The target was cyclic pyranopterin monophosphate synthase.

Target sequence: MSKLSHIDKGNRPTMVDVSHKKATDRTAHARTLVEFPADVASRFSGGDIETAKGPVFVTAIIAGVMAAKRTHELIPFCHPLGLDNCNITIELDEKKRVVIDCHCKVHHRTGVEMEALTGASVAALTVYDMCKALSHEITISQTRLISKTGGKHEYHDDSA

Starting binder sequence: RRRLYRFFAELLRRVERDPALRRRQERLERLVREEKAARGFDPDAPVSLDELRDIVRAAAARVFDADYQVVPSRGRVFVLLDTTIFAFSPEALD

Predicted complex (target, then binder):
Amino acid sequence: MSKLSHIDKGNRPTMVDVSHKKATDRTAHARTLVEFPADVASRFSGGDIETAKGPVFVTAIIAGVMAAKRTHELIPFCHPLGLDNCNITIELDEKKRVVIDCHCKVHHRTGVEMEALTGASVAALTVYDMCKALSHEITISQTRLISKTGGKHEYHDDSA
Amino acid sequence: RRRLYRFFAELLRRVERDPALRRRQERLERLVREEKAARGFDPDAPVSLDELRDIVRAAAARVFDADYQVVPSRGRVFVLLDTTIFAFSPEALD
Repeated sequence: MSKLSHIDKGNRPTMVDVSHKKATDRTAHARTLVEFPADVASRFSGGDIETAKGPVFVTAIIAGVMAAKRTHELIPFCHPLGLDNCNITIELDEKKRVVIDCHCKVHHRTGVEMEALTGASVAALTVYDMCKALSHEITISQTRLISKTGGKHEYHDDSA
Repeated sequence: RRRLYRFFAELLRRVERDPALRRRQERLERLVREEKAARGFDPDAPVSLDELRDIVRAAAARVFDADYQVVPSRGRVFVLLDTTIFAFSPEALD
């Protein structure tokens, strides 16, 4: 931390305008899809997917939440954040695609879009790993930010 | 080697070891018994997995505001809240 960022209470320039963003309640929502060949996907029923390695969605949700909390260990320019919340849902859509949604929330001066993207991505990798015995043609696709709020620039993907 | 099973088992054991989490599990178990009774089931008798999912969903809604998921898997129903797992079996809760 630079001493110059904290020095003067006069009107002299400080690092405040550069180094101090406003601490706010910030959210981010990321989504990714895991797709299976149609013959494999047709065998999926509602709820979770079961494999010899265990329950797929339950395991992937936990792995994704753990990864989101460790984003700073994986993405070099991400700062450690104390997330207030990380919630991952995983459901089959009407086309039998595995839809993974990761929502993160923090009260902080930086956004949490990387944490949301990391959580969704690691959950998708976990689905892949647990299901790879079913097919070699599993695809993780369309990993993207759906929305973010509470920062200088908000974002929302209207096509979601 | 069952790394994924050990990971999952360890998360379940955290609820058993942490008094605050154990109390939340116990509160949920009491509410599940109430919901079974309200639906005409013997609170101590088994229900189907689909029935248990609906019962657990109703019980969880009475305890948590939001940001949880109810997932049926491997003959059980789980309530997932952040990294915490609460587990329920179709058999009687003990």

All structures here were predicted, and every statement about binding was inferred from them rather than measured.

The first design, F78Y, was predicted to boost binding and became the incumbent. The starting binder had no reliable placement on the target, whereas Tyr78, in the binder's second strand, rested against target Val58. The replacement kept the aromatic ring and added a hydroxyl, but without a dependable earlier structure the hydroxyl's role was unclear.

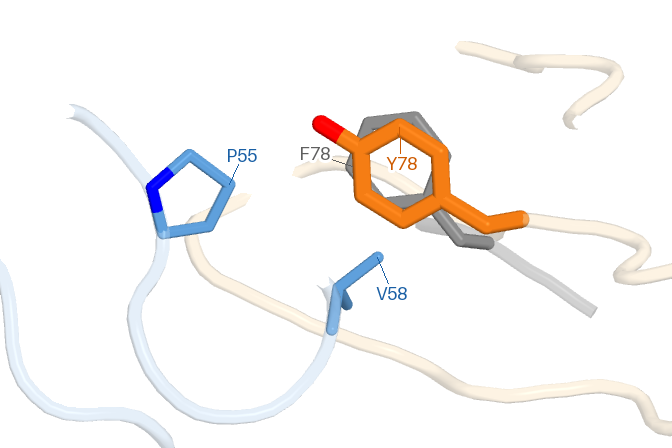
F78Y is shown near target Pro55 and Val58, with the old side chain gray, the new one orange and target residues blue. These views use one predicted model apiece and draw its polar contacts as dashes; the text goes by what most predictions agree on, which may be fewer bonds.

D67E left the expected affinity about the same and was not kept. Binder Asp67, in a loop, had only grazed target Asp84 and Asn85. The longer glutamate lay against target Asn85, hydrogen-bonded to it and formed a salt bridge with target Lys105, yet these contacts brought no net benefit.

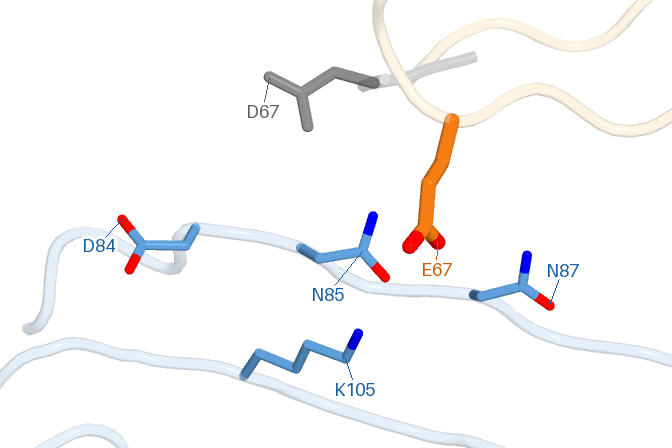
D67E is shown with target Asp84, Asn85, Asn87 and Lys105.

T83E was expected to enhance affinity greatly, and this design became the incumbent. The binder loop residue touched target Met66 both before and after, so the new contacts arose elsewhere. Binder Phe8 gained contact with target Ile62, while binder Asp67 formed a salt bridge with target Lys69 and a hydrogen bond to the backbone of target Cys86. A negative charge near target Lys69 and Arg70 may have helped the binder settle.

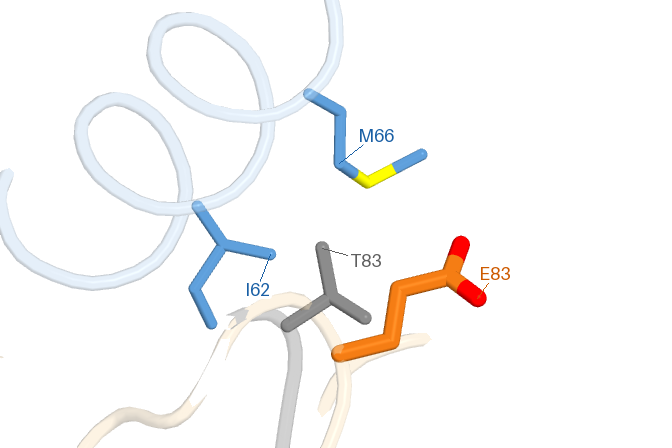
T83E is shown with target Ile62 and Met66.

The calculation strongly disfavored L11Y. Leu11, in the binder's first helix, had lightly brushed target Ile62. Tyrosine made no lasting target contact, and binder Phe8 lost its hold on Ile62 too. The bulkier ring probably disturbed the packing around this hydrophobic spot.

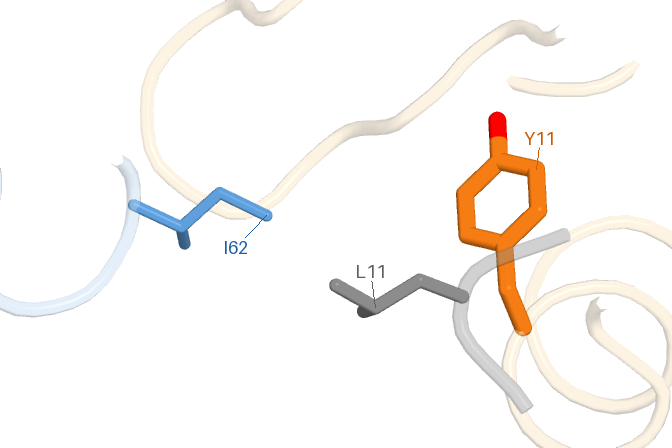
L11Y is shown with target Ile62.

With F8V, the design was expected to be a much weaker binder. Phe8, also in the first helix, had covered target Pro55, Val58 and Ile62, but valine reached only Pro55. Binder Asp67 lost both of its polar contacts, and binder Val71 left target Ile61. New contacts from binder Leu4 to target Lys53, and salt bridges from binder Glu83 to target Lys69 and Arg70, did not compensate. Valine seemed too small to span the nonpolar patch.

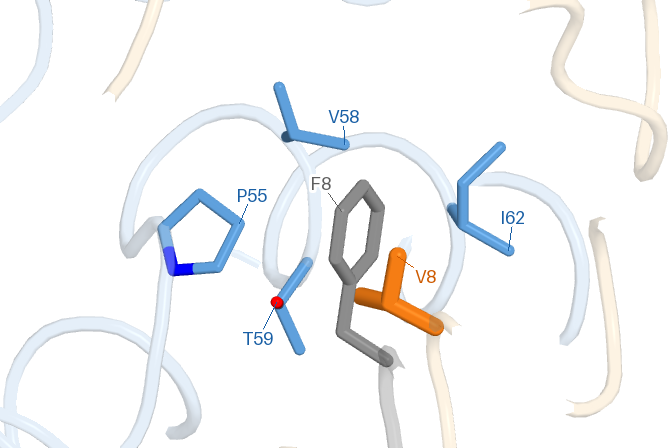
F8V is shown with target Pro55, Val58, Thr59 and Ile62.

R74E was predicted to diminish binding. Binder Arg74, in a loop, had lain along target Glu50 and formed a salt bridge with it. Glutamate touched target Asp48 and Glu50, replacing an attractive pair with neighboring negative charges, which likely explained the loss.

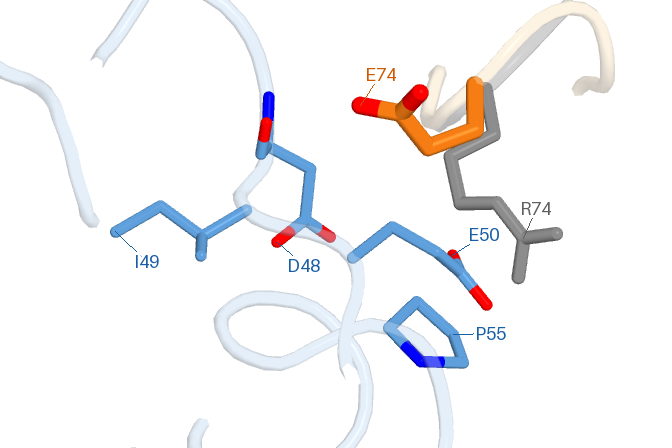
R74E is shown with target Asp48, Ile49, Glu50 and Pro55.

The pair F7P/R74L was superior by the score, and both replacements passed into the incumbent. Binder Phe7, in a loop, had contacted target Thr59 and Ile62; proline had no persistent contact, but binder Tyr5 now reached Thr59. Leu74 gave up the salt bridge and nestled among target Asp48, Ile49, Glu50 and Pro55. Broader packing without charge repulsion may have suited that loop, although neither replacement was tested alone.

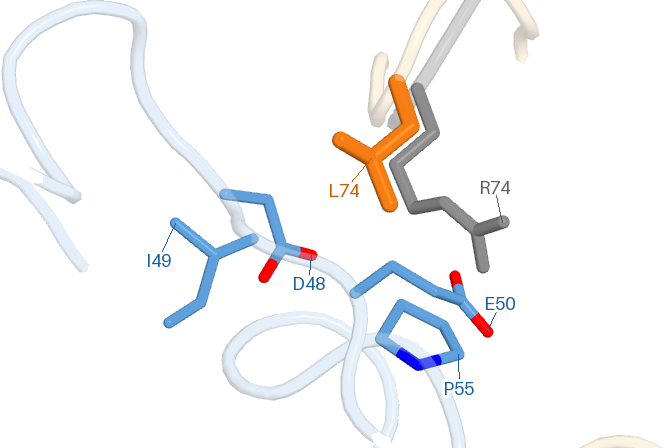
R74L is shown with target Asp48, Ile49, Glu50 and Pro55.

D67L/S73R was expected to reduce affinity sharply. Leucine could form neither of Asp67's polar contacts and merely skimmed target Asp84 and Asn85. Ser73, in the binder's first strand, had hydrogen-bonded to target Asp48, whereas arginine reached target Val58 and bonded to the backbone of target Ile90. The binder shifted, and its Ala66, Leu74 and Leu80 lost contact with target Asn85, Ile49 and Val58, respectively. Either replacement could have been responsible.

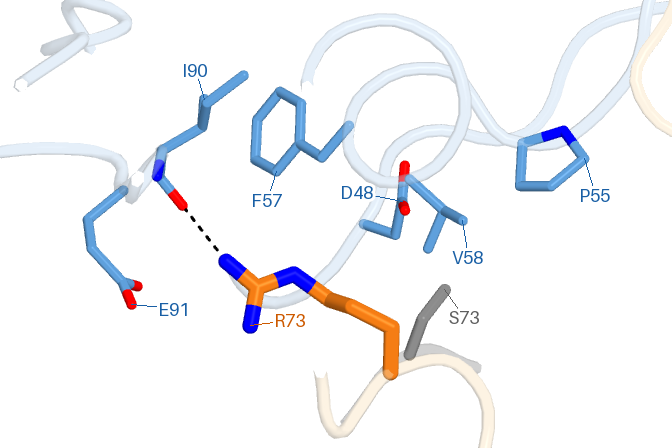
S73R is shown with target Asp48, Pro55, Phe57, Val58, Ile90 and Glu91.

F8Y proved far inferior by the score. Tyrosine at binder position 8 touched target Thr59 instead of Pro55, Val58 and Ile62. Together with the valine result, this suggested that the patch needed a side chain both large and wholly nonpolar, with little tolerance for a hydroxyl.

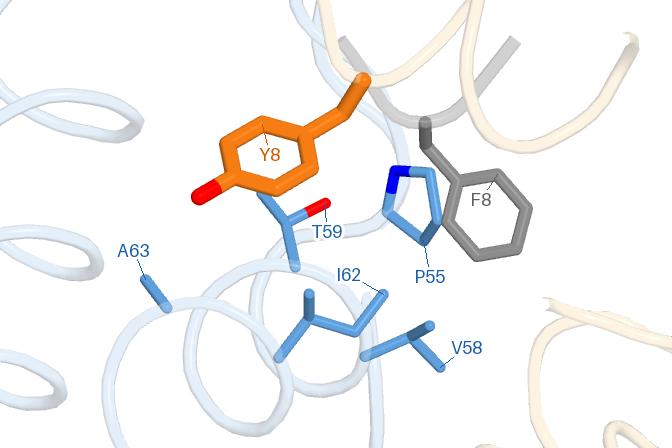
F8Y is shown with target Pro55, Val58, Thr59, Ile62 and Ala63.

A weaker binder was expected from L28A. Neither leucine nor alanine at this site in the binder's second helix kept contact with the target, yet the backbone hydrogen bond from binder Ala66 to target Asn85 disappeared. The effect was presumably indirect, perhaps through looser packing within the binder.

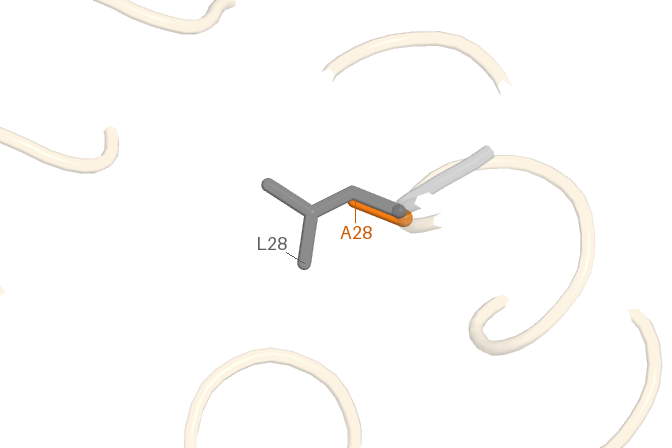
L28A is shown with no target residue close enough to be drawn.

S73H was predicted to diminish binding severely. Binder Ser73 had sat against target Asp48 and hydrogen-bonded to it, but with histidine the complex could no longer be modelled reliably. The ring may have been too large for the site, which would also fit the earlier design containing arginine.

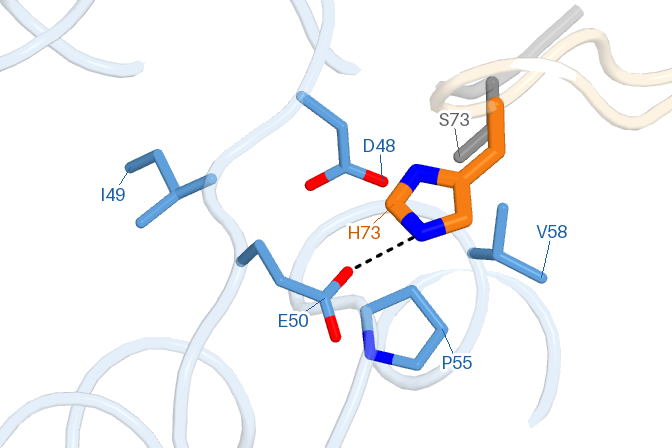
S73H is shown with target Asp48, Ile49, Glu50, Pro55 and Val58.

E83D made little difference to the calculation, so the incumbent kept glutamate. Both acids at this binder position leaned on target Met66. Since glutamate had far outperformed threonine, negative charge appeared to matter more here than exact length.

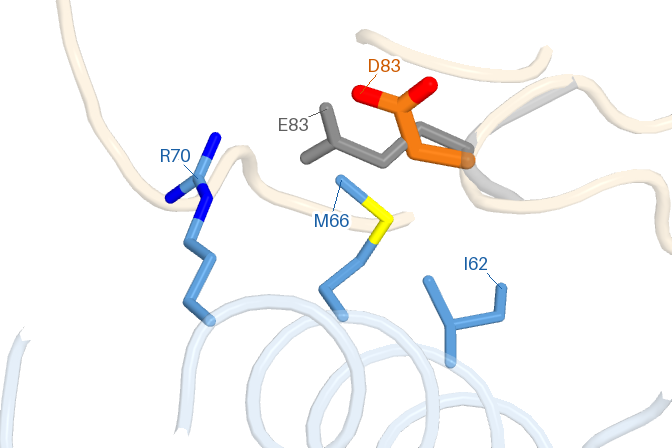
E83D is shown with target Ile62, Met66 and Arg70.

For Q69M, the expected affinity fell steeply. Gln69, in the binder's first strand, had lain against target Asn87 and hydrogen-bonded to the backbone of target Ile88. Methionine kept the Asn87 contact and added target Ile61 and Val65, but the hydrogen bond vanished and binder Leu80 lost Ile61. Extra hydrophobic contact apparently could not replace a polar link to the target's strand.

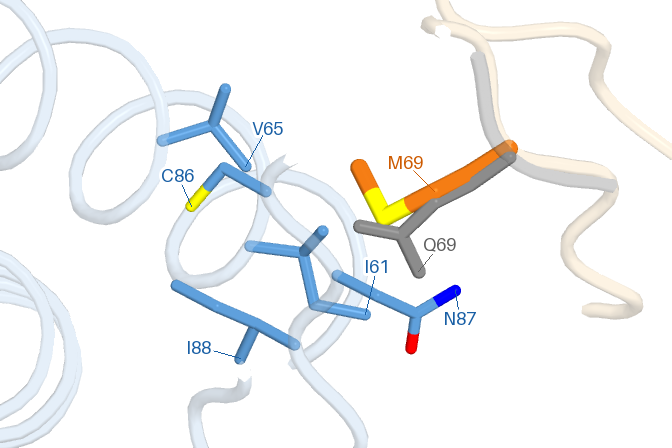
Q69M is shown with target Ile61, Val65, Cys86, Asn87 and Ile88.

L4M/D82H was disfavored by the calculation. Both sites lay in binder loops. Leu4 had been in marginal contact with target Asp129, and methionine held no stable contact. Asp82 had touched target Met66 and formed a salt bridge with target Lys69, while histidine only rested against Lys69. Binder Glu83 gained a salt bridge with target Arg70, and binder Tyr5 lost target Thr59. Removing the Asp82 charge was a plausible cause, but it was not tested separately.

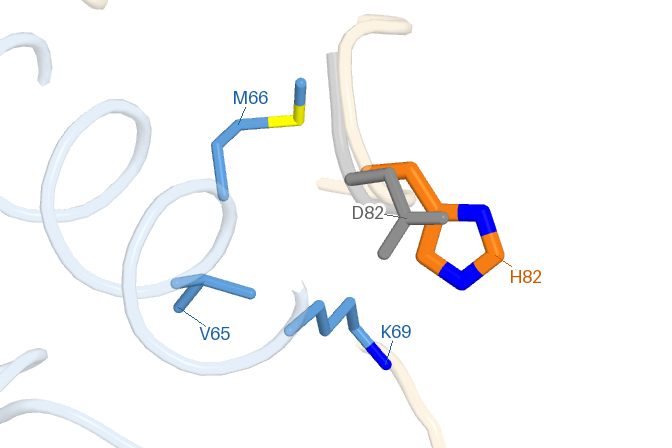
D82H is shown with target Val65, Met66 and Lys69.

F8L/D67N was expected to give a far weaker binder. Leu8, like valine before it, retained only target Pro55. Asn67 hydrogen-bonded to target Lys69 but lacked the salt bridge and the link to the target Cys86 backbone. Binder Ser73 picked up target Val58, while binder Leu80 lost it and binder Asp82 lost target Met66. Both replacements removed contacts, so their shares of the loss were unknown.

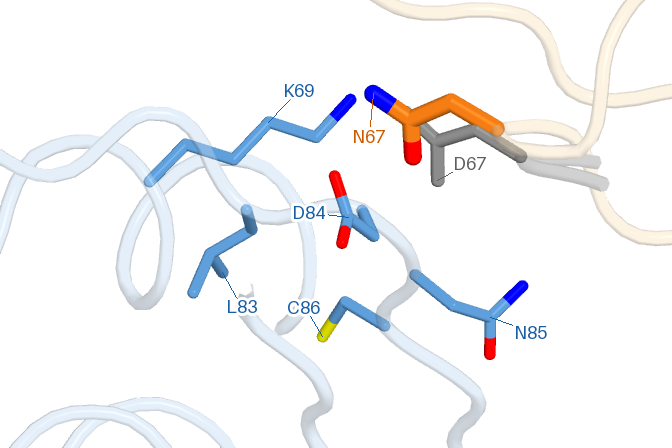
D67N is shown with target Lys69, Leu83, Asp84, Asn85 and Cys86.

On its own, D67S was inferior by the score. Serine at this binder position only brushed target Asp84 and Asn85, giving up the interactions with target Lys69 and Cys86, and binder Tyr5 again lost target Thr59. This pointed to a need for the carboxylate, consistent with glutamate having been the only tolerated replacement, albeit in an earlier incumbent.

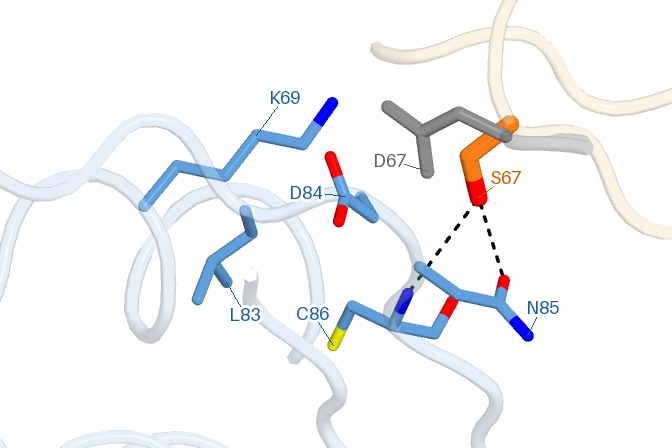
D67S is shown with target Lys69, Leu83, Asp84, Asn85 and Cys86.

Y5F/Y68F was predicted to diminish binding. Each replacement removed a hydroxyl from a binder loop. Tyr5 had contacted target Thr59 and Thr126, whereas phenylalanine lay against target Thr59, Ile62 and Ala63. Tyr68 had just reached target Asn85, and phenylalanine made no sustained contact. One or both hydroxyls may have helped position the rings, but the contacts did not settle which.

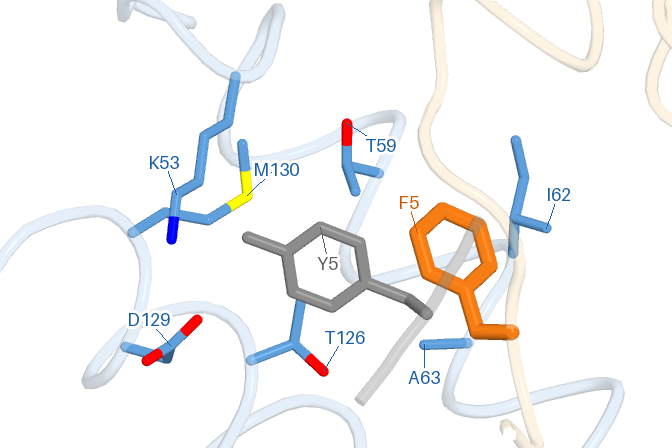
Y5F is shown with target Lys53, Thr59, Ile62, Ala63, Thr126, Asp129 and Met130.

The best design overall carried F7P/R74L/F78Y/T83E. It had a confidently modelled interface and was expected to be a far stronger binder than the start.

Final binder sequence: RRRLYRPFAELLRRVERDPALRRRQERLERLVREEKAARGFDPDAPVSLDELRDIVRAAAARVFDADYQVVPSLGRVYVLLDETIFAFSPEALD

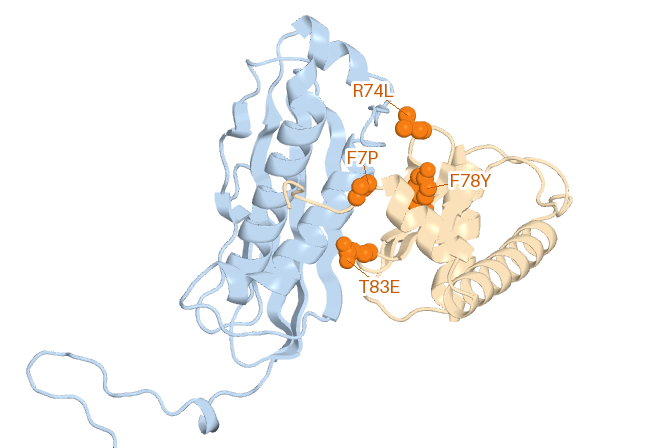
The whole final complex is shown with the target pale blue, the binder pale orange and the side chains that differ from the start as orange spheres.

For this target, the predictions favored hydrophobic cover over Pro55, Val58, Ile61 and Ile62. Binder Phe8 was central, supported by Leu11, Val71, Tyr78, Leu80 and Ile85, although Val71, Leu80 and Ile85 were never varied. Binder Tyr5 extended the interface to target Thr59 and Thr126.

Around that patch, the predictions favored specific polar partners. These were an acid at binder position 67 for target Lys69 and the Cys86 backbone, Gln69 for the target Ile88 backbone, and a small Ser73 for target Asp48. Near target Met66 and Lys69, either acid served at binder position 83, and Asp82 probably helped. Leucine at binder position 74 suited the target loop at Asp48 to Glu50, at least alongside Pro7.

The calculations argued against shrinking binder Phe8 or giving it a hydroxyl, adding bulk at positions 11 or 73, making position 69 nonpolar, removing the charge at 67, and placing an acid at 74 beside target Glu50. They also favored keeping binder Leu28, even though it had no steady contact with the target.